# Redesigning a minibinder for a cytochrome c domain

The target is a cytochrome c domain-containing protein from Acidobacteriota.

Target sequence: MRFPTSALLPFFAVYIAFQVMASQSDSQAGKAIYDAKCKTCHGANGEGVQAVAKALKVEFRHLGSKEVQSKSDDDLIKASIDGIGKMKPVKGIPEDRTQNLLAFLRSLAKK

Starting binder: SILEKYLTDEELQQLRDLVRDVKREYPDYSREEIINALKVVIASMIDQEEKVDVLARRFLDKVQ

Nothing here is measured in a lab: both the structures and the verdict on each replacement are computed predictions.

## 1. V40T

According to the structural model, V40T leaves binding essentially unaffected. Binder Val40, in helix 3, rests against target Cys41 and Leu56. Threonine, similar in shape but more polar, keeps only the cysteine contact. The starting design remains the baseline.

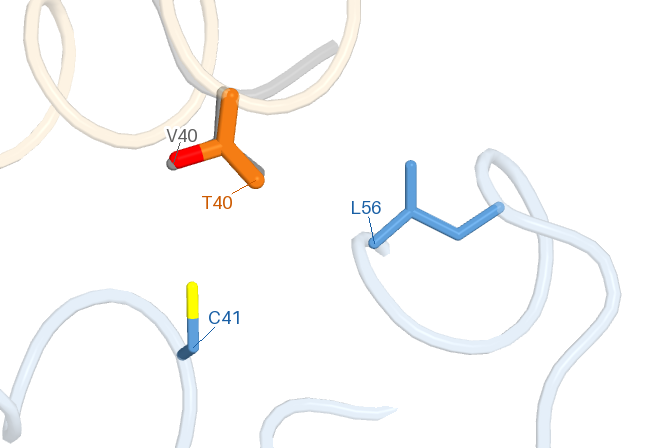
V40T beside target Cys41 and Leu56, with the old side chain gray, the new one orange and target residues blue. These views use one predicted model apiece and draw its polar contacts as dashes; only those that persist from model to model count as bonds in the text.

## 2. A37N

With A37N, the binder is predicted to grip the target better. The helix 3 alanine only grazes target Thr40 and Val52, whereas asparagine hydrogen-bonds to the former's backbone and packs against the latter. Binder Val22 also meets target Ala51. The longer side chain probably fills underused space, and this candidate becomes the baseline.

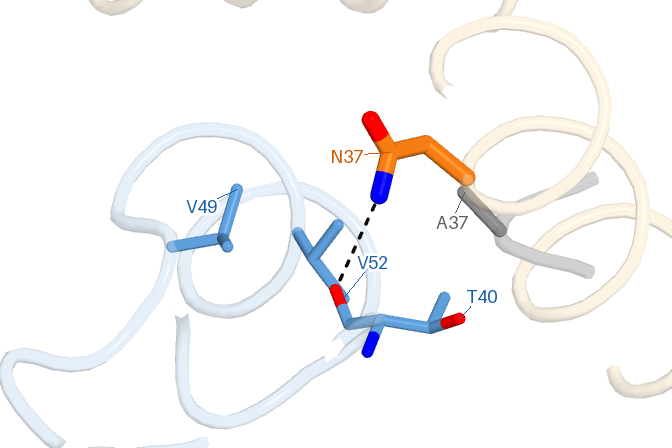
A37N with target Thr40, Val49 and Val52.

## 3. N37D/V40W/V41L

The predicted effect of N37D/V40W/V41L on binding, judged against the baseline, is a large reduction. No reliable pose emerges, so the new contacts are unknown. A charge beside the target's Thr40 backbone, or extra bulk where the valines met target Cys41 and Ala55, may be responsible.

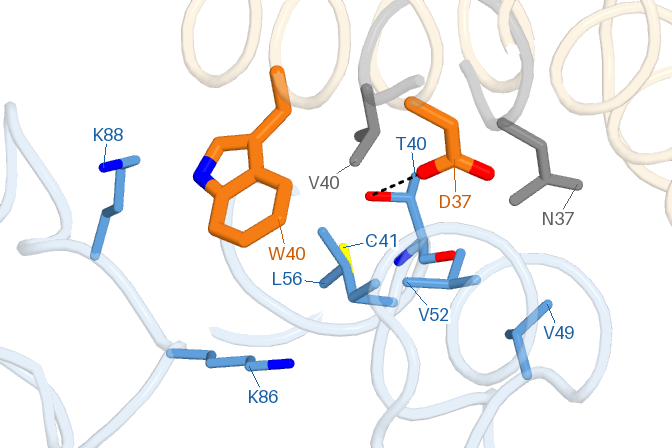
V40W and N37D with target Thr40, Cys41, Val52 and Leu56 among their neighbors.

## 4. A43W

The A43W candidate is predicted to bind less strongly than the baseline. Alanine has no lasting contact from this helix 3 site, and tryptophan reaches target Lys88. However, the salt bridge from binder Glu33 to target Lys39 disappears, perhaps outweighing that gain here.

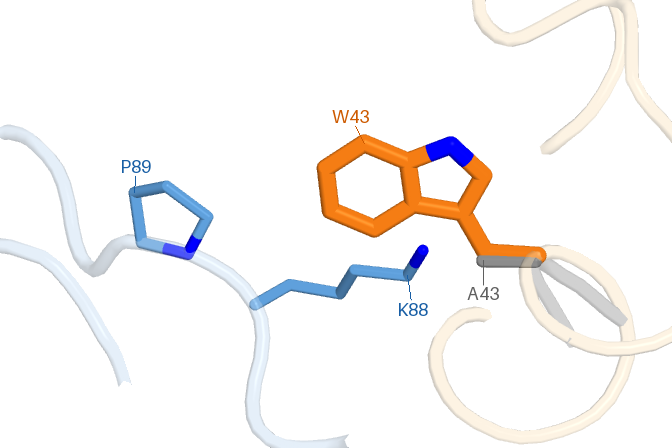
A43W near target Lys88 and Pro89, with the old binder overlaid on the new pose.

## 5. L18P/E25D/V40T/E49L

L18P/E25D/V40T/E49L greatly weakens predicted binding, and the binder cannot be placed with confidence. Proline may distort helix 2 where leucine covered target Ala51 and Val52. Aspartate may also fall short of the backbone of target Gln50 and Ala51, which binder Glu25 hydrogen-bonds. Neither explanation is tested separately.

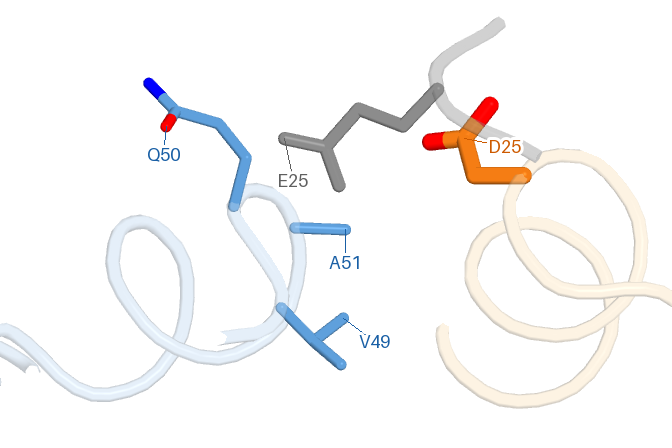
E25D with target Val49, Gln50 and Ala51.

## 6. Y26H

According to the model, Y26H sharply decreases binding. The binder's loop tyrosine lies against target Val49 and hydrogen-bonds to target Glu47; the shorter histidine keeps only the packing. Losing that bond may be costly in this background, despite new contacts elsewhere with target Ala55 and Thr40.

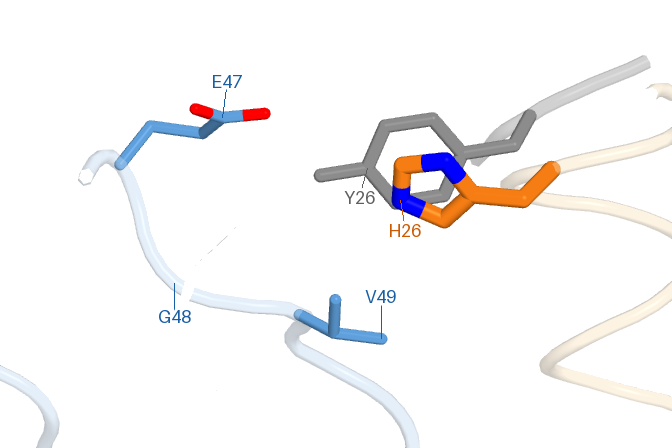
Y26H with target Glu47, Gly48 and Val49.

## 7. Y29T/E33F/V40S

With Y29T/E33F/V40S, the binder is expected to grip far worse, and no dependable pose results. Phenylalanine cannot keep the salt bridge to target Lys39, serine offers target Cys41 less surface, and threonine replaces a loop ring that brushed target Val49. Any of these could contribute. The baseline still carries only A37N.

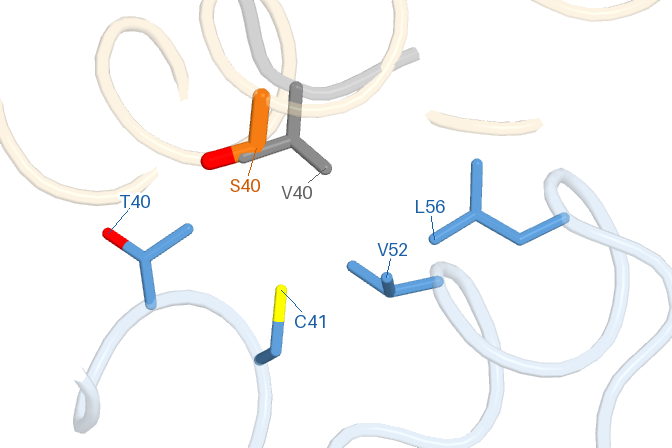
V40S with target Thr40, Cys41, Val52 and Leu56.

## 8. Q14I/A43W/S44D

The computed effect of Q14I/A43W/S44D on binding is an improvement over the baseline. Three nearly idle binder positions engage: Ile14 in helix 2 meets target Ala55, Trp43 covers target Lys88 and Pro89, and Asp44 touches target Leu56 while pairing with the positive charge of target Lys86. Binder Tyr29 also gains a hydrogen bond to the target's Thr40 backbone, though the bridge to target Lys39 is lost.

Since A43W alone is unfavorable, its companions probably offset it or help it fit. All three replacements carry forward.

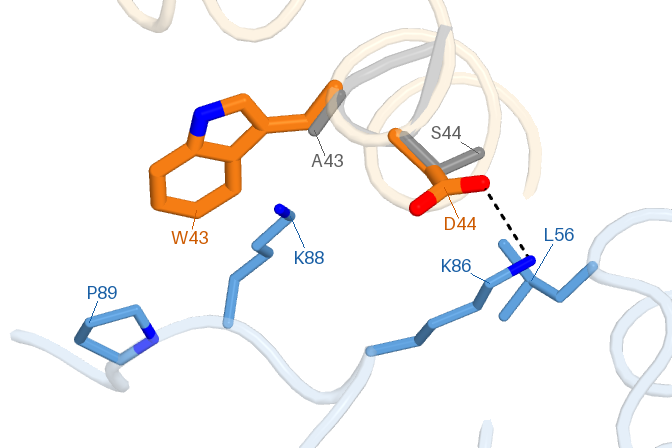
S44D and A43W near target Leu56, Lys86, Lys88 and Pro89, with the old binder overlaid on the new pose.

## 9. E25Q/Y29F/D44L

The E25Q/Y29F/D44L candidate binds less strongly than the baseline in the model. Glutamine loses the backbone hydrogen bonds to target Gln50 and Ala51, and phenylalanine lacks the hydroxyl that bonded to target Thr40. Leucine touches target Leu56 and Lys88 but cannot form a salt bridge. The bond to target Glu47 also goes, suggesting a cumulative loss of polar contacts.

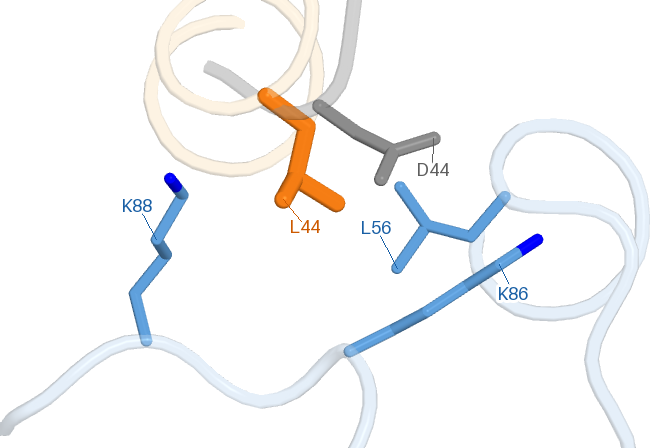
D44L with target Leu56, Lys86 and Lys88.

## 10. E25D/N37I/W43S

E25D/N37I/W43S has little effect on predicted binding. Aspartate disengages, and isoleucine packs against target Thr40 and Val52 without asparagine's hydrogen bond. Serine trades ring packing for a hydrogen bond to target Lys88. Binder Glu33 regains its bridge to target Lys39, while binder Asp21 loses one to target Lys54. Gains may balance losses, and the baseline stands.

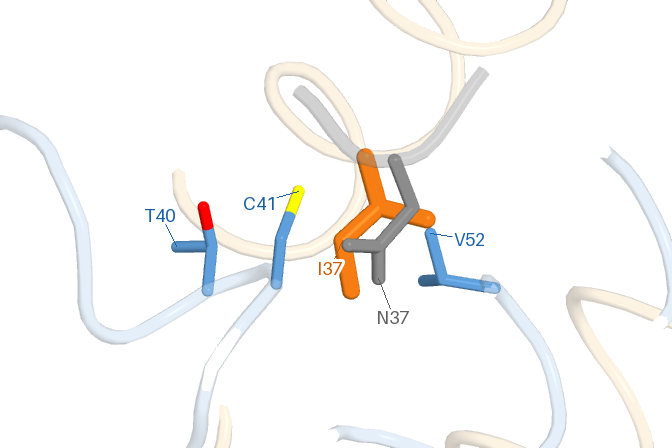
N37I with target Thr40, Cys41 and Val52.

## 11. V22M/Y29N/W43D/E49W

According to the model, V22M/Y29N/W43D/E49W decreases binding. Methionine only skims target Ala51, asparagine lets go of target Thr40, aspartate hardly reaches target Lys88, and tryptophan gives up helix 4's salt bridge to target Lys91. Added contact between binder Asn37 and target Thr40 apparently cannot compensate.

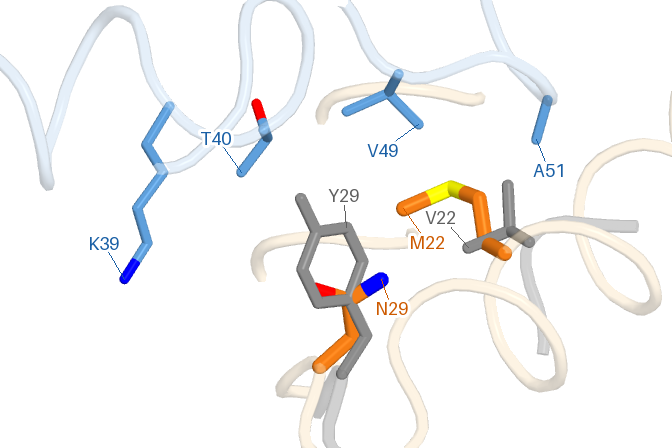
Y29N and V22M with target Lys39, Thr40, Val49 and Ala51.

## 12. Y26H/N36T/V40T/Q48D

With Y26H/N36T/V40T/Q48D, the binder is predicted to grip better. Binder Thr36 settles against target Thr40, which asparagine only grazed. Binder Thr40 keeps valine's contact with target Cys41, and loop position 48 stays out of steady contact. Histidine again loses the bond to target Glu47.

The contacts do not explain why Y26H, so damaging alone, is tolerated here. All four replacements enter the baseline, with none individually credited.

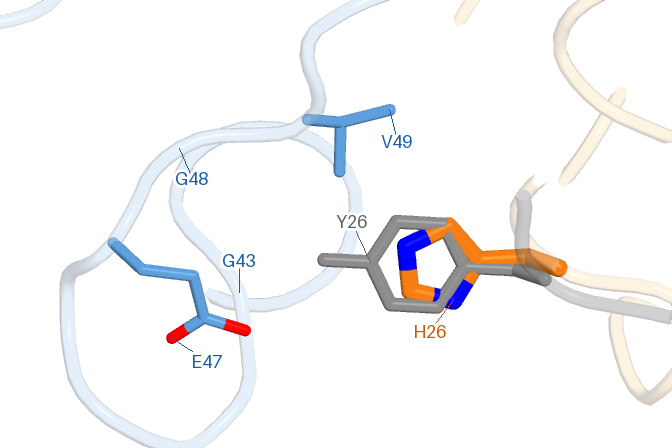
Y26H with target Gly43, Glu47, Gly48 and Val49.

## 13. E25A/E33L/E49Y

Judged against the baseline, the modelled effect of E25A/E33L/E49Y on binding is a steep reduction. Alanine abandons the backbone of target Gln50 and Ala51, leucine loosens contact with target Thr40, and tyrosine touches target Lys91 without pairing with its charge. The lost polar interactions are a plausible cause.

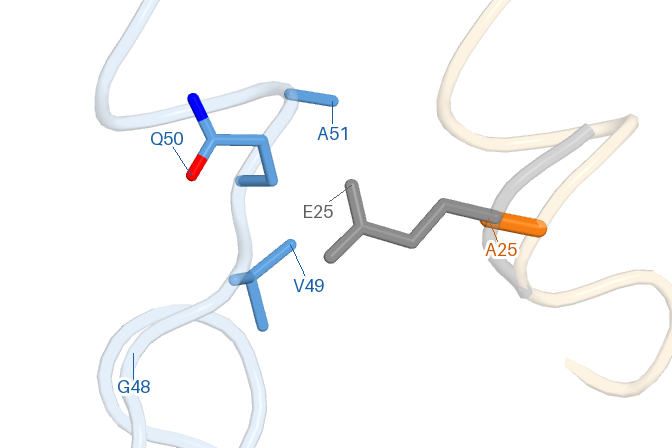
E25A with target Gly48, Val49, Gln50 and Ala51.

## 14. N37A

The N37A candidate is expected to bind less strongly than the baseline. Restoring alanine removes the hydrogen bond to the target's Thr40 backbone and most of the packing against target Val52. This mirrors candidate 2 and supports asparagine's value in a second background, so it stays.

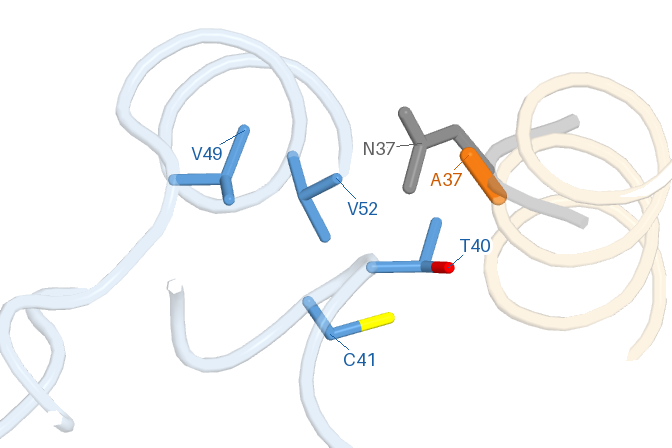
N37A with target Thr40, Cys41, Val49 and Val52.

## 15. D21M/T36S/W43Q

D21M/T36S/W43Q weakens predicted binding. Methionine, in helix 2, touches target Ala51 and Lys54 but forfeits aspartate's salt bridge to that lysine. Glutamine loses tryptophan's contact with target Lys88. Serine adds a hydrogen bond to target Thr40, apparently too little in return.

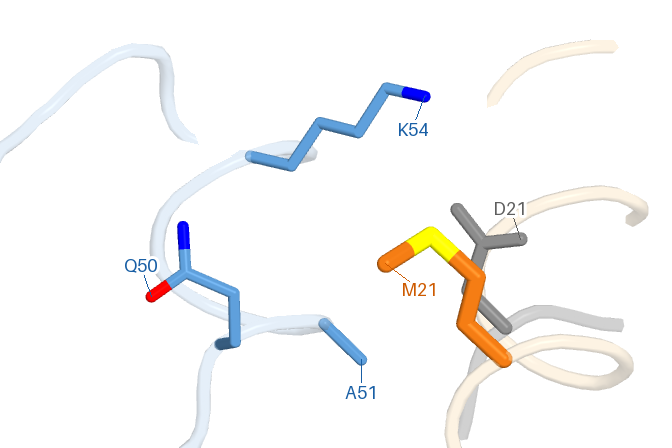
D21M with target Gln50, Ala51 and Lys54.

## 16. I14L/L18A/E33T/E49R

According to the model, I14L/L18A/E33T/E49R decreases binding severely, leaving no trustworthy pose. Shrinking binder Leu18 probably uncovers the nonpolar patch of target Ala51, Val52 and Ala55, while arginine may repel target Lys91, formerly glutamate's partner. The individual effects cannot be separated.

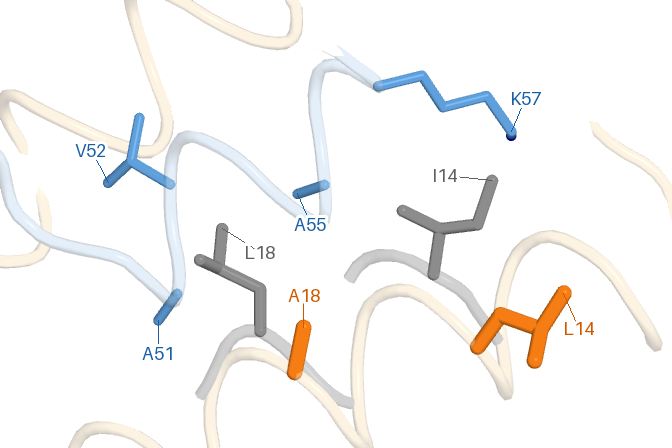
L18A and I14L near target Ala51, Val52, Ala55 and Lys57, with the candidate overlaid on the earlier design's pose.

## 17. E25D/T36N/W43A/D44S

With E25D/T36N/W43A/D44S, the predicted grip is far worse. Aspartate misses the target backbone, asparagine and alanine scarcely reach target Thr40 and Lys88 respectively, and serine loses the bridge to target Lys86. Binder Tyr29 also releases target Thr40. Because candidate 10 tolerates E25D, the combined losses are a likelier cause than that replacement alone.

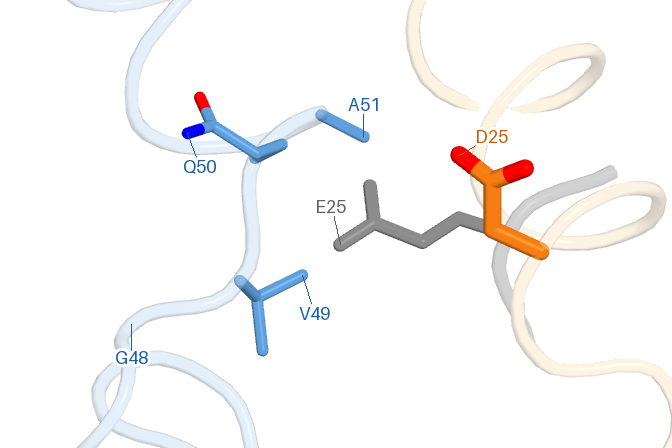
E25D with target Gly48, Val49, Gln50 and Ala51.

## The final design

Candidate 12 is the best overall, carrying Q14I/Y26H/N36T/A37N/V40T/A43W/S44D/Q48D. It is predicted to bind far better than the starting design, with a confidently modelled interface.

Final sequence: SILEKYLTDEELQILRDLVRDVKREHPDYSREEIITNLKTVIWDMIDDEEKVDVLARRFLDKVQ

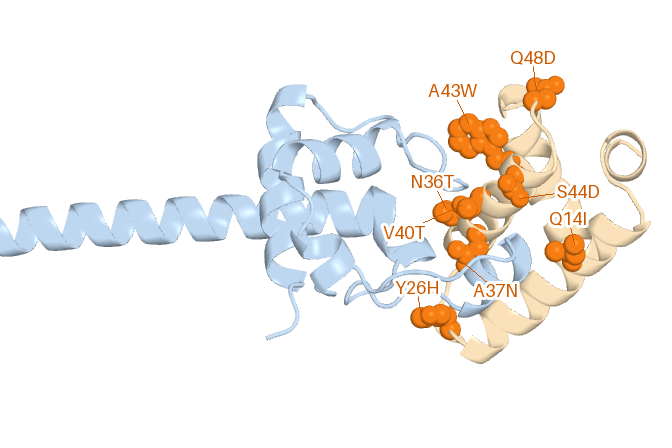
The final complex, with the target pale blue, the binder pale orange and side chains that differ from the start as orange spheres.

## What this target wants from a binder

The predictions favor nonpolar side chains at binder positions 14, 18, 22 and 41, covering target Ala51, Val52, Ala55 and Leu56. They also favor side chains that can hydrogen-bond to exposed target backbone. Binder Asn37 has the clearest support and shares target Thr40 with binder Tyr29, while binder Glu25 has the length to reach target Gln50 and Ala51.

Acidic residues at binder positions 21, 44 and 49 complement target Lys54, Lys86 and Lys91. Compact threonines fit binder positions 36 and 40, and binder Trp43 covers target Lys88, although support for these choices comes mostly from combined replacements.

The predictions argue against proline or alanine at binder position 18, added bulk and charge together in the middle of helix 3, and removing several polar contacts without compensation. Context matters too: A43W and Y26H each lower predicted binding alone, yet both belong to the best design.